Target, the DNA polymerase III alpha subunit of Streptomyces clavuligerus: MPTGPAPGPAGRQVLHVHFHFRPPVPEDDGSGAYGRLLDLLREVTPRVQALPPADADCEVTGGPRAFDGDPGALARLIRTRALTFHGVVTSIGCAENRTLAAMAADAAGPGRTVLIPRHPEAVAGFLRPRPVTALPGVGPATARLLVHHGLRTVGAVADTPLPTLRRLLGAAEGQRLSERAHGVDHRPVSPGEPPAFRTAGHAFARDELDPGRRRRAVAALAERIGGRLRSDGRIAGRLTLTVRYADGSTTARDRALPEPSHSGPVLVSAACSLYESLGLQRARVRGLSLRAGELLPEAYAATQLGFDFPDGDGDGGGDGGEDGGGDEEGGGATVDGPADATGGGP

Starting design, a 91-residue minibinder: GELDELISLTKRMIAEAEKILPPEDVEEFRIALREFASNKVDTMKEKLQAVAVLLDIVKAVMYHGFGNKEFRRKADKIYREVLRVIKRLLS

Predicted starting complex, target first:
């Protein structure tokens, strides 16, 4: 019985685009600078996944016909449009999957593109010398743990037996890290996916001094996020609590959940633990914000509950391969000549 | 050839824009054109890709200078020449 997604088409290519916005602009104003750049990407492919606040993944198999099979040239087009129309410098990574594309974009630096060719020697040559912090999902705490055990490079992680990584990081995280260190990533680009995280906030009408009211507000945020995750069919791997004080300053604490979850009690317990770790006894609190990150489909939780798939084809995230009908509507090279709305030209 | 002609016409349009636009905008156009000019263009597919990129630069310059009447008149003339050269290149 086939349980895994069909293999992707030969020559699958992903672009990871990072937008270098000049001043850091809070994304919560919704003003649309990021949205306009996503629309720019959608002009060349419908398969765009937003990765706010400043990133996106594009699957570019079958993009504009002049660029078919040439993701480097398409990246150049995108960088030119972003720069000349929007004043935004970009970094673009081109690779066979989302993990490699993101790492390539990070390696490219502003205004450049890095392409990782589709063969194992090129992939390994790119990955192995990189520090472990270059792997997506390796934050400061994980990096410190890996370095403590002598695992400073992606190559060292790749050479580490999977059972060892599982003992260090837990079964799910160890598996993911091993796969990423080998350049394996089966996640599709999923257009219209919910944001990469869910946020809930609470602003007090006046600065709140009562620890009991602050704790209840934290619990309410966690319940609200849990309800949204359950409604979306998603689970969270990480929570971040941010506290804003009367003087406008903020502090933040985050933690990985022992297992990804959308359970109200689990999220409430984790969020309250984050709140207590701040030790706020005399603080004047103006607002609270809770963020659920590292979101996964809830079907992933069923896999973690011990369903055995003997040959590793149990990856049900993303519901199989992405639909290959990737021609965008009429190609991006259509010339909108001097008759555009702004040019009353002769 | 025709690509050199297109690069020259684009430089002319940027020079007209320099007269009326902030240096920051003009520099962005020059950066884009410099990167474009550093690429090899040998096949018909590569020529089509080059035209798409160049045309985006030209249209962006015209868009940013649209509010200036004298610039608009000169830019329209240069743009017609750009379209003529593109027709020759792709015919």
């Amino acid at each position: 019985m086939p349980t895994g997604p069909a293999p992707g088409p030969a020559g699958r290519q992903v672009l990871h685009v990072h937008f270098h916005f000049r001043p850091p602009v809070p994304e919560d104003d919704g003003s649309g600078a990021y949205g306009r750049l996503l629309d720019l990407l959608r002009e060349v492919t419908p398969r765009v996944q937003a990765l706010p606040p400043a990133d996106a993944d594009c699957e570019v198999t079958g993009g504009p016909r002049a660029f078919d099979g040439d993701p480097g040239a398409l990246a150049r087009l995108i960088r030119t449009r972003a720069l000349t129309f929007h004043g935004v410098v970009t970094s673009i990574g081109c690779a066979e999957n989302r993990t490699l594309a993101a790492m390539a974009a990070d390696a490219a630096g502003p205004g450049r593109t890095v392409l990782i060719p589709r063969h194992p020697e090129a992939v390994a040559g790119f990955l192995r010398p990189r520090p472990v912090t270059a792997l997506p999902g390796v934050g400061p705490a994980t990096a410190r743990l890996l370095v403590h055990h002598g695992l400073r490079t992606v190559g060292a992680v790749a050479d580490t037996p999977l059972p060892t990584l599982r003992r260090l990081l837990g079964a799910a995280e160890g598996q993911r890290l091993s796969e990423r260190a080998h350049g394996v990533d089966h996640r599709p680009v999923s257009p219209g996916e919910p944001p990469a995280f869910r946020t809930a906030g609470h602003a007090f009408a006046r600065d709140e001094l009562d620890p009991g009211r602050r704790r209840r507000a934290v619990a309410a945020l966690a319940e609200r996020i849990g309800g949204r995750l359950r409604s979306d069919g998603r689970i969270a791997g990480r929570l971040t609590l941010t506290v804003r004080y009367a003087d406008g300053s903020t502090t933040a604490r985050d933690r990985a959940l022992p297992e990804p979850s959308h359970s109200g009690p689990v999220l409430v317990s984790a969020a309250c633990s984050l709140y207590e770790s701040l030790g706020l006894q005399r603080a004047r609190v103006r607002g609270l914000s809770l963020r659920a990150g590292e979101l996964l489909p809830e079907a992933y939780a069923a896999t973690q509950l011990g369903f055995d798939f003997p040959d590793g084809d149990g990856d049900g995230g993303g519901d199989g391969g992405e639909d290959g009908g990737g021609d965008e509507e009429g190609g991006g090279a259509t010339v909108d000549g001097p008759a555009d709305a702004t040019g009353g030209g002769p | 050839g025709e690509l050199d002609e297109l690069i020259s016409l684009t430089k002319r349009m940027i020079a007209e824009a320099e007269k009326i636009l902030p240096p920051e905008d003009v520099e962005e156009f020059r950066i884009a054109l410099r990167e474009f000019a550093s690429n090899k263009v040998d096949t018909m597919k590569e020529k089509l890709q080059a035209v798409a990129v160049l045309l985006d630069i030209v249209k962006a310059v015209m868009y940013h200078g649209f509010g200036n009447k004298e610039f608009r008149r000169k830019a329209d003339k240069i743009y017609r020449e750009v379209l003529r050269v593109i027709k020759r290149l792709l015919s």

The site is mostly helical. The target's Phe67, Leu77, Thr80, Leu83, Thr84 and Phe85 offer a packing surface, with positive charge nearby from Arg76, Arg79 and Arg81. The binder's helix 2 meets Arg79, Leu83 and Thr84, while its helix 3 runs along the site from Ala66 to Phe85. All structures and outcomes here come from computed models of the complex, not from measurement. Each mutant is built on, and compared with, the best design so far, called the incumbent.

## Mutant 1: D56S

D56S, in the binder's helix 3, gives far lower predicted affinity than the starting design. Asp56 packs against the target's Arg81 and forms a salt bridge with it. Serine is shorter and neutral, and the mutant has no reliable modelled placement. Losing the charge pair may be what costs this particular sequence its hold.

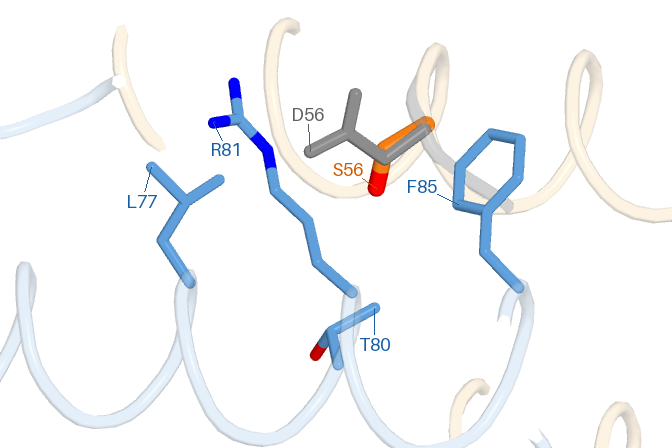
D56S overlaid on the incumbent's pose, with the old side chain gray, the new one orange, and target Leu77, Thr80, Arg81 and Phe85 blue. The close-ups each come from a single predicted structure, whose polar contacts are dashed; the description keeps to bonds found in a majority of the models.

## Mutant 2: F66S

The F66S mutant underperforms in silico. Binder Phe66, late in helix 3, has no consistent contact with the target, yet with a small polar serine there the binding mode becomes uncertain. The contacts do not explain the loss.

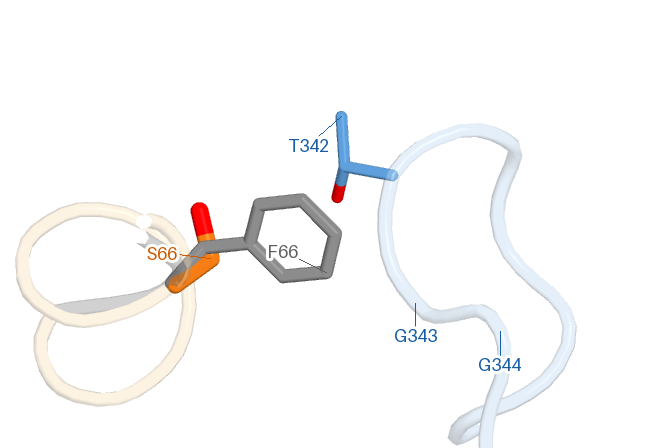
F66S on the incumbent's pose, with target Thr342, Gly343 and Gly344.

## Mutant 3: A52Q

With A52Q, predicted affinity is much lower. Ala52 in the binder's helix 3 rests its methyl group against the target's Phe67, whereas the mutant finds no convincing fit. Glutamine is probably too long and polar for this spot beside an aromatic ring.

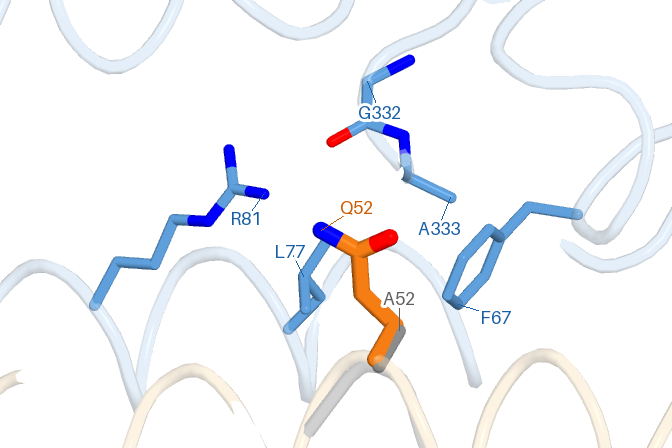
A52Q on the incumbent's pose, with target Phe67, Leu77 and Arg81.

## Mutant 4: F29L

F29L underperforms by a wide margin in silico. The binder's Phe29, in helix 2, lies against the target's Thr84, and with leucine the complex is poorly defined. Since both side chains are hydrophobic, the ring's reach or flat shape may be what counts.

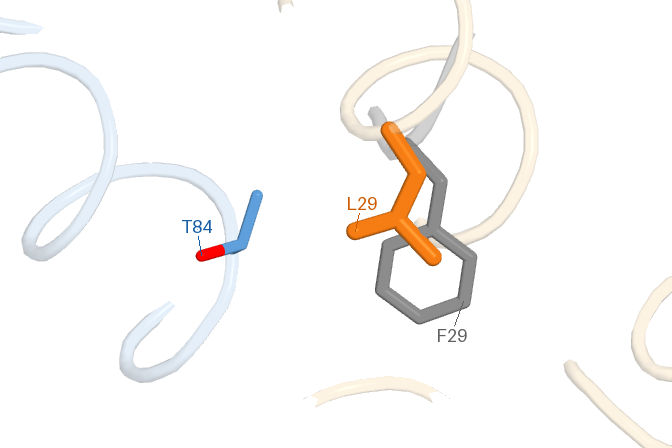
F29L on the incumbent's pose, with target Thr84.

## Mutant 5: Q49F

Predicted affinity is far lower for Q49F. Gln49, in the binder's helix 3, hydrogen bonds to the target's Asp70 and Ala66 backbone while packing against Ala66, Phe67 and Ala73. The mutant cannot be placed with confidence, plausibly because a phenyl ring adds bulk and can make neither hydrogen bond.

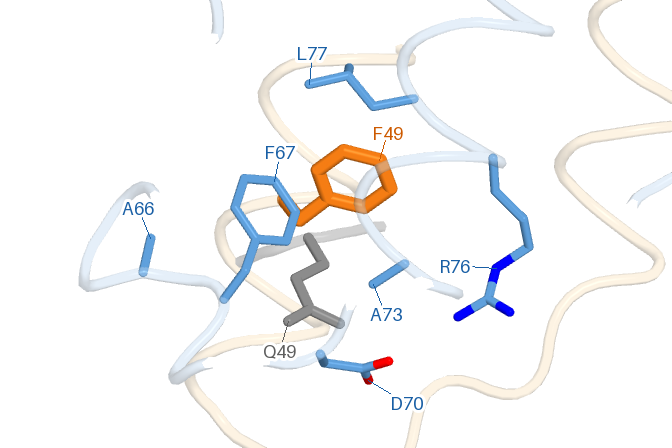
Q49F with target Ala66, Phe67, Asp70 and Ala73.

## Mutant 6: A32K

A32K heavily underperforms the incumbent in silico. Ala32 in the binder's helix 2 only grazes the target's Thr80, Leu83 and Thr84, and no dependable binding mode emerges with lysine. A long, charged side chain likely lacks room where the helices approach each other.

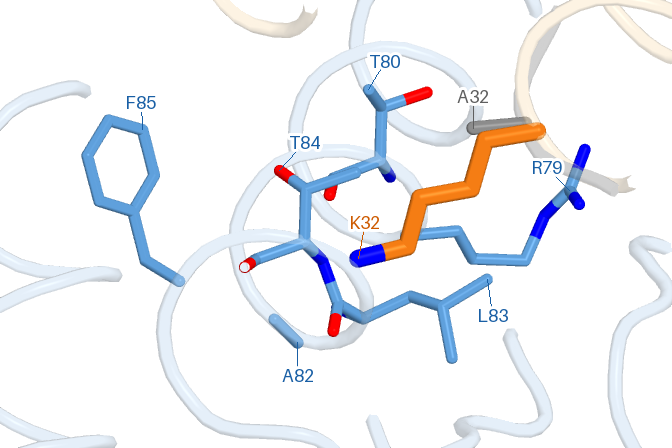
A32K on the incumbent's pose, with target Arg79, Thr80, Leu83 and Thr84.

## Mutant 7: D56Y

The D56Y mutation leaves predicted affinity much lower. Tyrosine cannot reproduce the salt bridge from binder Asp56 to target Arg81, and the mutant's position on the target is unresolved. Its large ring may also crowd the arginine.

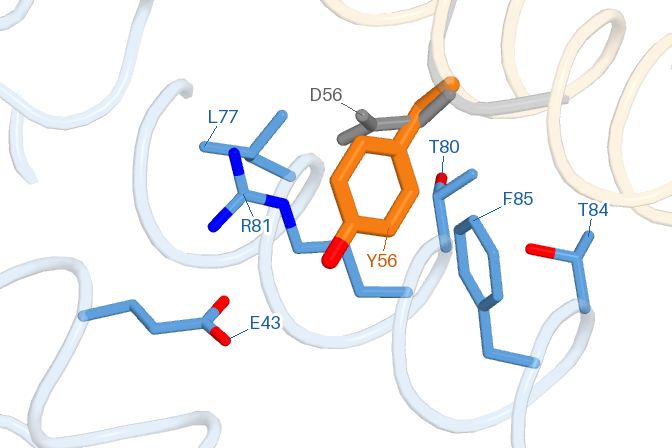
D56Y on the incumbent's pose, with target Leu77, Thr80, Arg81 and Phe85.

## Mutant 8: K45R

In silico, K45R underperforms badly. Lys45 in the binder's helix 3 lies along the target's Ala66 and Phe67 and hydrogen bonds to the Asp68 backbone. Arginine keeps the charge but yields no trustworthy complex, suggesting that its broad guanidinium group fits less well than lysine's compact amine.

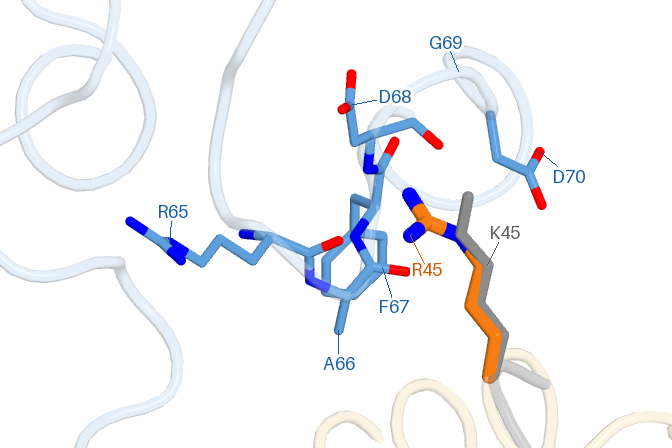
K45R on the incumbent's pose, with target Arg65, Ala66, Phe67 and Asp68.

## Mutant 9: F66R

F66R gives far higher predicted affinity, and this mutant becomes the incumbent. Neither phenylalanine nor arginine at binder position 66 keeps a stable contact with the target. The binder shifts, and its Lys45 stops packing against the target's Phe67, but these contacts do not account for the gain. Because serine did worse here, simply removing the ring seems insufficient; arginine's charge or helix-forming tendency may help indirectly.

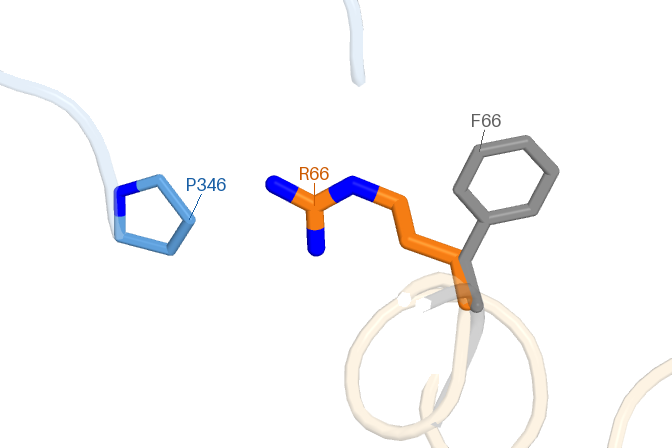
F66R with target Pro346, the previous binder overlaid on the new pose.

## Mutant 10: K45N

K45N greatly underperforms the new incumbent in silico. The binder's Lys45 still touches target Ala66 and hydrogen bonds to the Asp68 backbone, while the asparagine mutant has no clear placement. Asparagine is probably too short to do both jobs. Together with K45R, this points to a preference for lysine's length and shape.

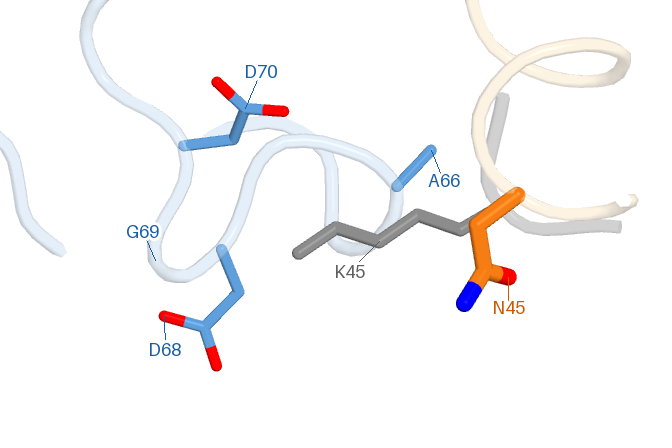
K45N on the incumbent's pose, with target Ala66, Asp68, Gly69 and Asp70.

## Mutant 11: D76Q

Predicted affinity is essentially unchanged by D76Q, so the mutation is not kept. Binder position 76, in helix 4, makes no lasting target contact as either aspartate or glutamine. Although the pose moves, the negative charge here appears to matter little.

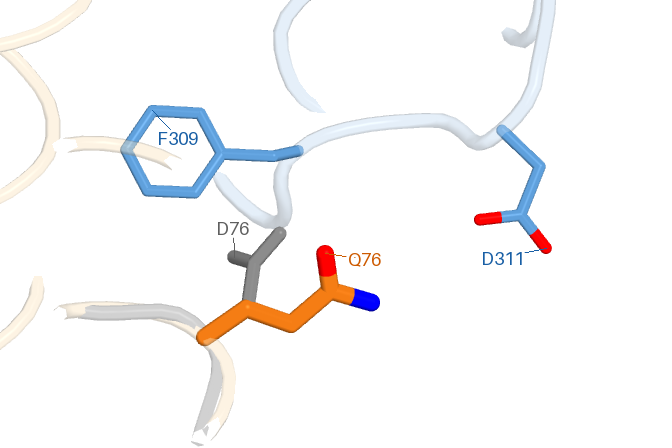
D76Q with target Phe309 and Asp311, the previous binder overlaid on the new pose.

## Mutant 12: N39M

N39M lowers predicted affinity. Asn39, in the loop after the binder's helix 2, both hydrogen bonds to and packs against the target's Arg76. Methionine retains only the packing, in a shifted pose, so the missing hydrogen bond is a likely cause.

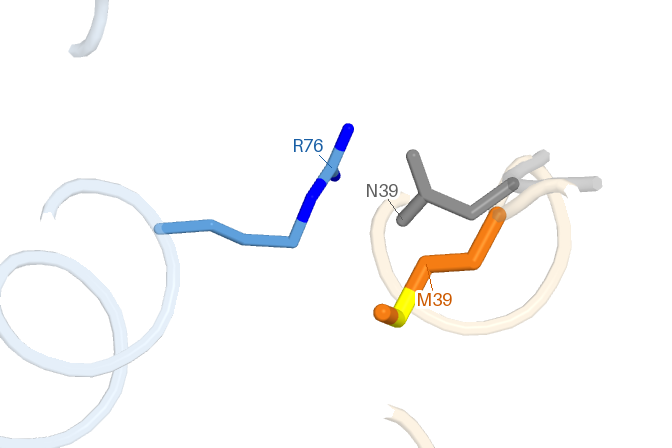
N39M with target Arg76, the previous binder overlaid on the new pose.

## Mutant 13: S91W

The S91W mutant underperforms severely in silico. Ser91, the binder's C-terminal residue, has no persistent target contact, but a bulky tryptophan there leaves the arrangement of the complex in doubt. The contacts offer no explanation.

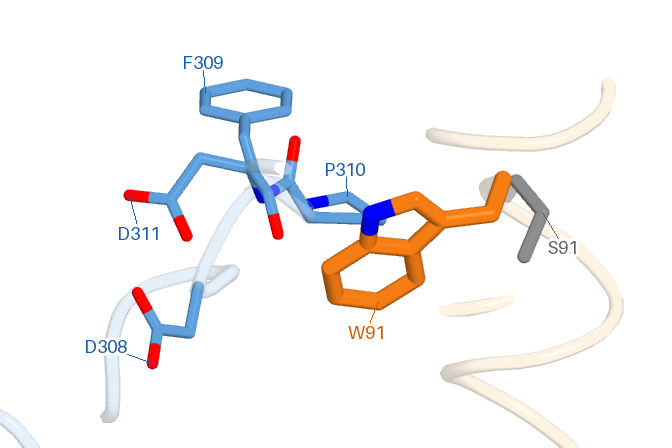
S91W on the incumbent's pose, with target Asp308, Phe309, Pro310 and Asp311.

## Mutant 14: D56S with Arg66 present

D56S now outperforms the incumbent in silico and is carried forward alongside F66R. The pose shifts, and binder Ser56 still packs against the target's Arg81, with a hydrogen bond replacing aspartate's salt bridge. The same mutation fared far worse with Phe66 present, so its effect depends on position 66. One reading is that Arg66 supports a binding mode in which a small neutral partner suits Arg81.

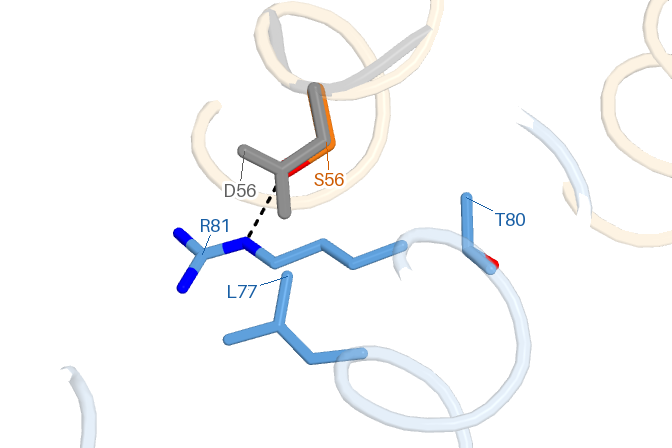
D56S with target Leu77, Thr80 and Arg81, the previous binder overlaid on the new pose.

## Mutant 15: N39M with Ser56 and Arg66 present

On this background, N39M leaves predicted affinity about level, and the incumbent stays. Binder Asn39 now only packs against the target's Arg76, as methionine also does. The pose changes, and binder Glu35 gains a salt bridge to Arg76. Having no hydrogen bond to lose, perhaps together with this new pairing, may explain why the earlier penalty disappears.

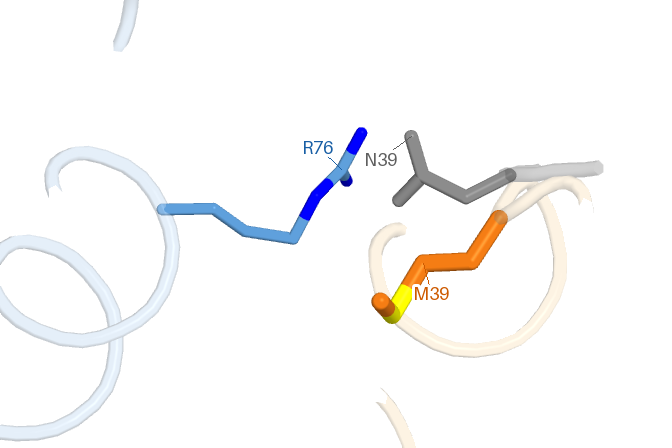
N39M with target Arg76, the previous binder overlaid on the new pose.

## What the target wants

The best design carries D56S and F66R and far outperforms the start in silico: GELDELISLTKRMIAEAEKILPPEDVEEFRIALREFASNKVDTMKEKLQAVAVLLSIVKAVMYHGRGNKEFRRKADKIYREVLRVIKRLLS

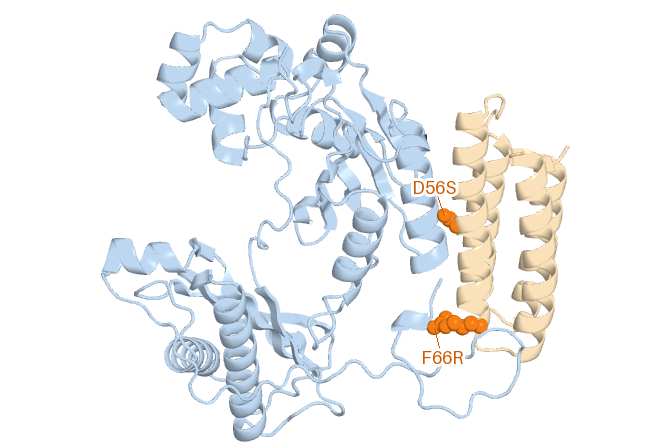
The whole final complex, with the target pale blue, the binder pale orange, and the side chains changed by D56S and F66R as orange spheres.

The predictions favor an interface carried mainly by the binder's helix 3. At one end, Lys45 and Gln49 combine packing with hydrogen bonds to the target backbone at Asp68 and Ala66. A small Ala52 fits against target Phe67, and nonpolar Val53, Ile57 and Ala60 cover Leu77, Thr80, Thr84 and Phe85. Farther along, binder Tyr63 rests on Phe85, and His64 hydrogen bonds to the backbone of Thr84 and Phe85. Arginine is favored at binder position 66 despite making no stable contact, and with it present, serine is preferred to aspartate at position 56, facing target Arg81.

On the binder's helix 2, the models favor aromatic Phe29 against target Thr84 and a small residue at position 32. Binder Glu28 and Ile31 pack against Leu83, and Glu35 pairs with Arg79, although these positions are not varied here.

The predictions disfavor added bulk at binder positions 32 and 52, aromatic rings at 49 and 56, leucine at 29, arginine or asparagine at 45, serine at 66 and tryptophan at 91. Methionine at 39 and glutamine at 76 bring no computed benefit. As positions 39 and 56 show, a mutation's predicted effect can change once another part of the binder does.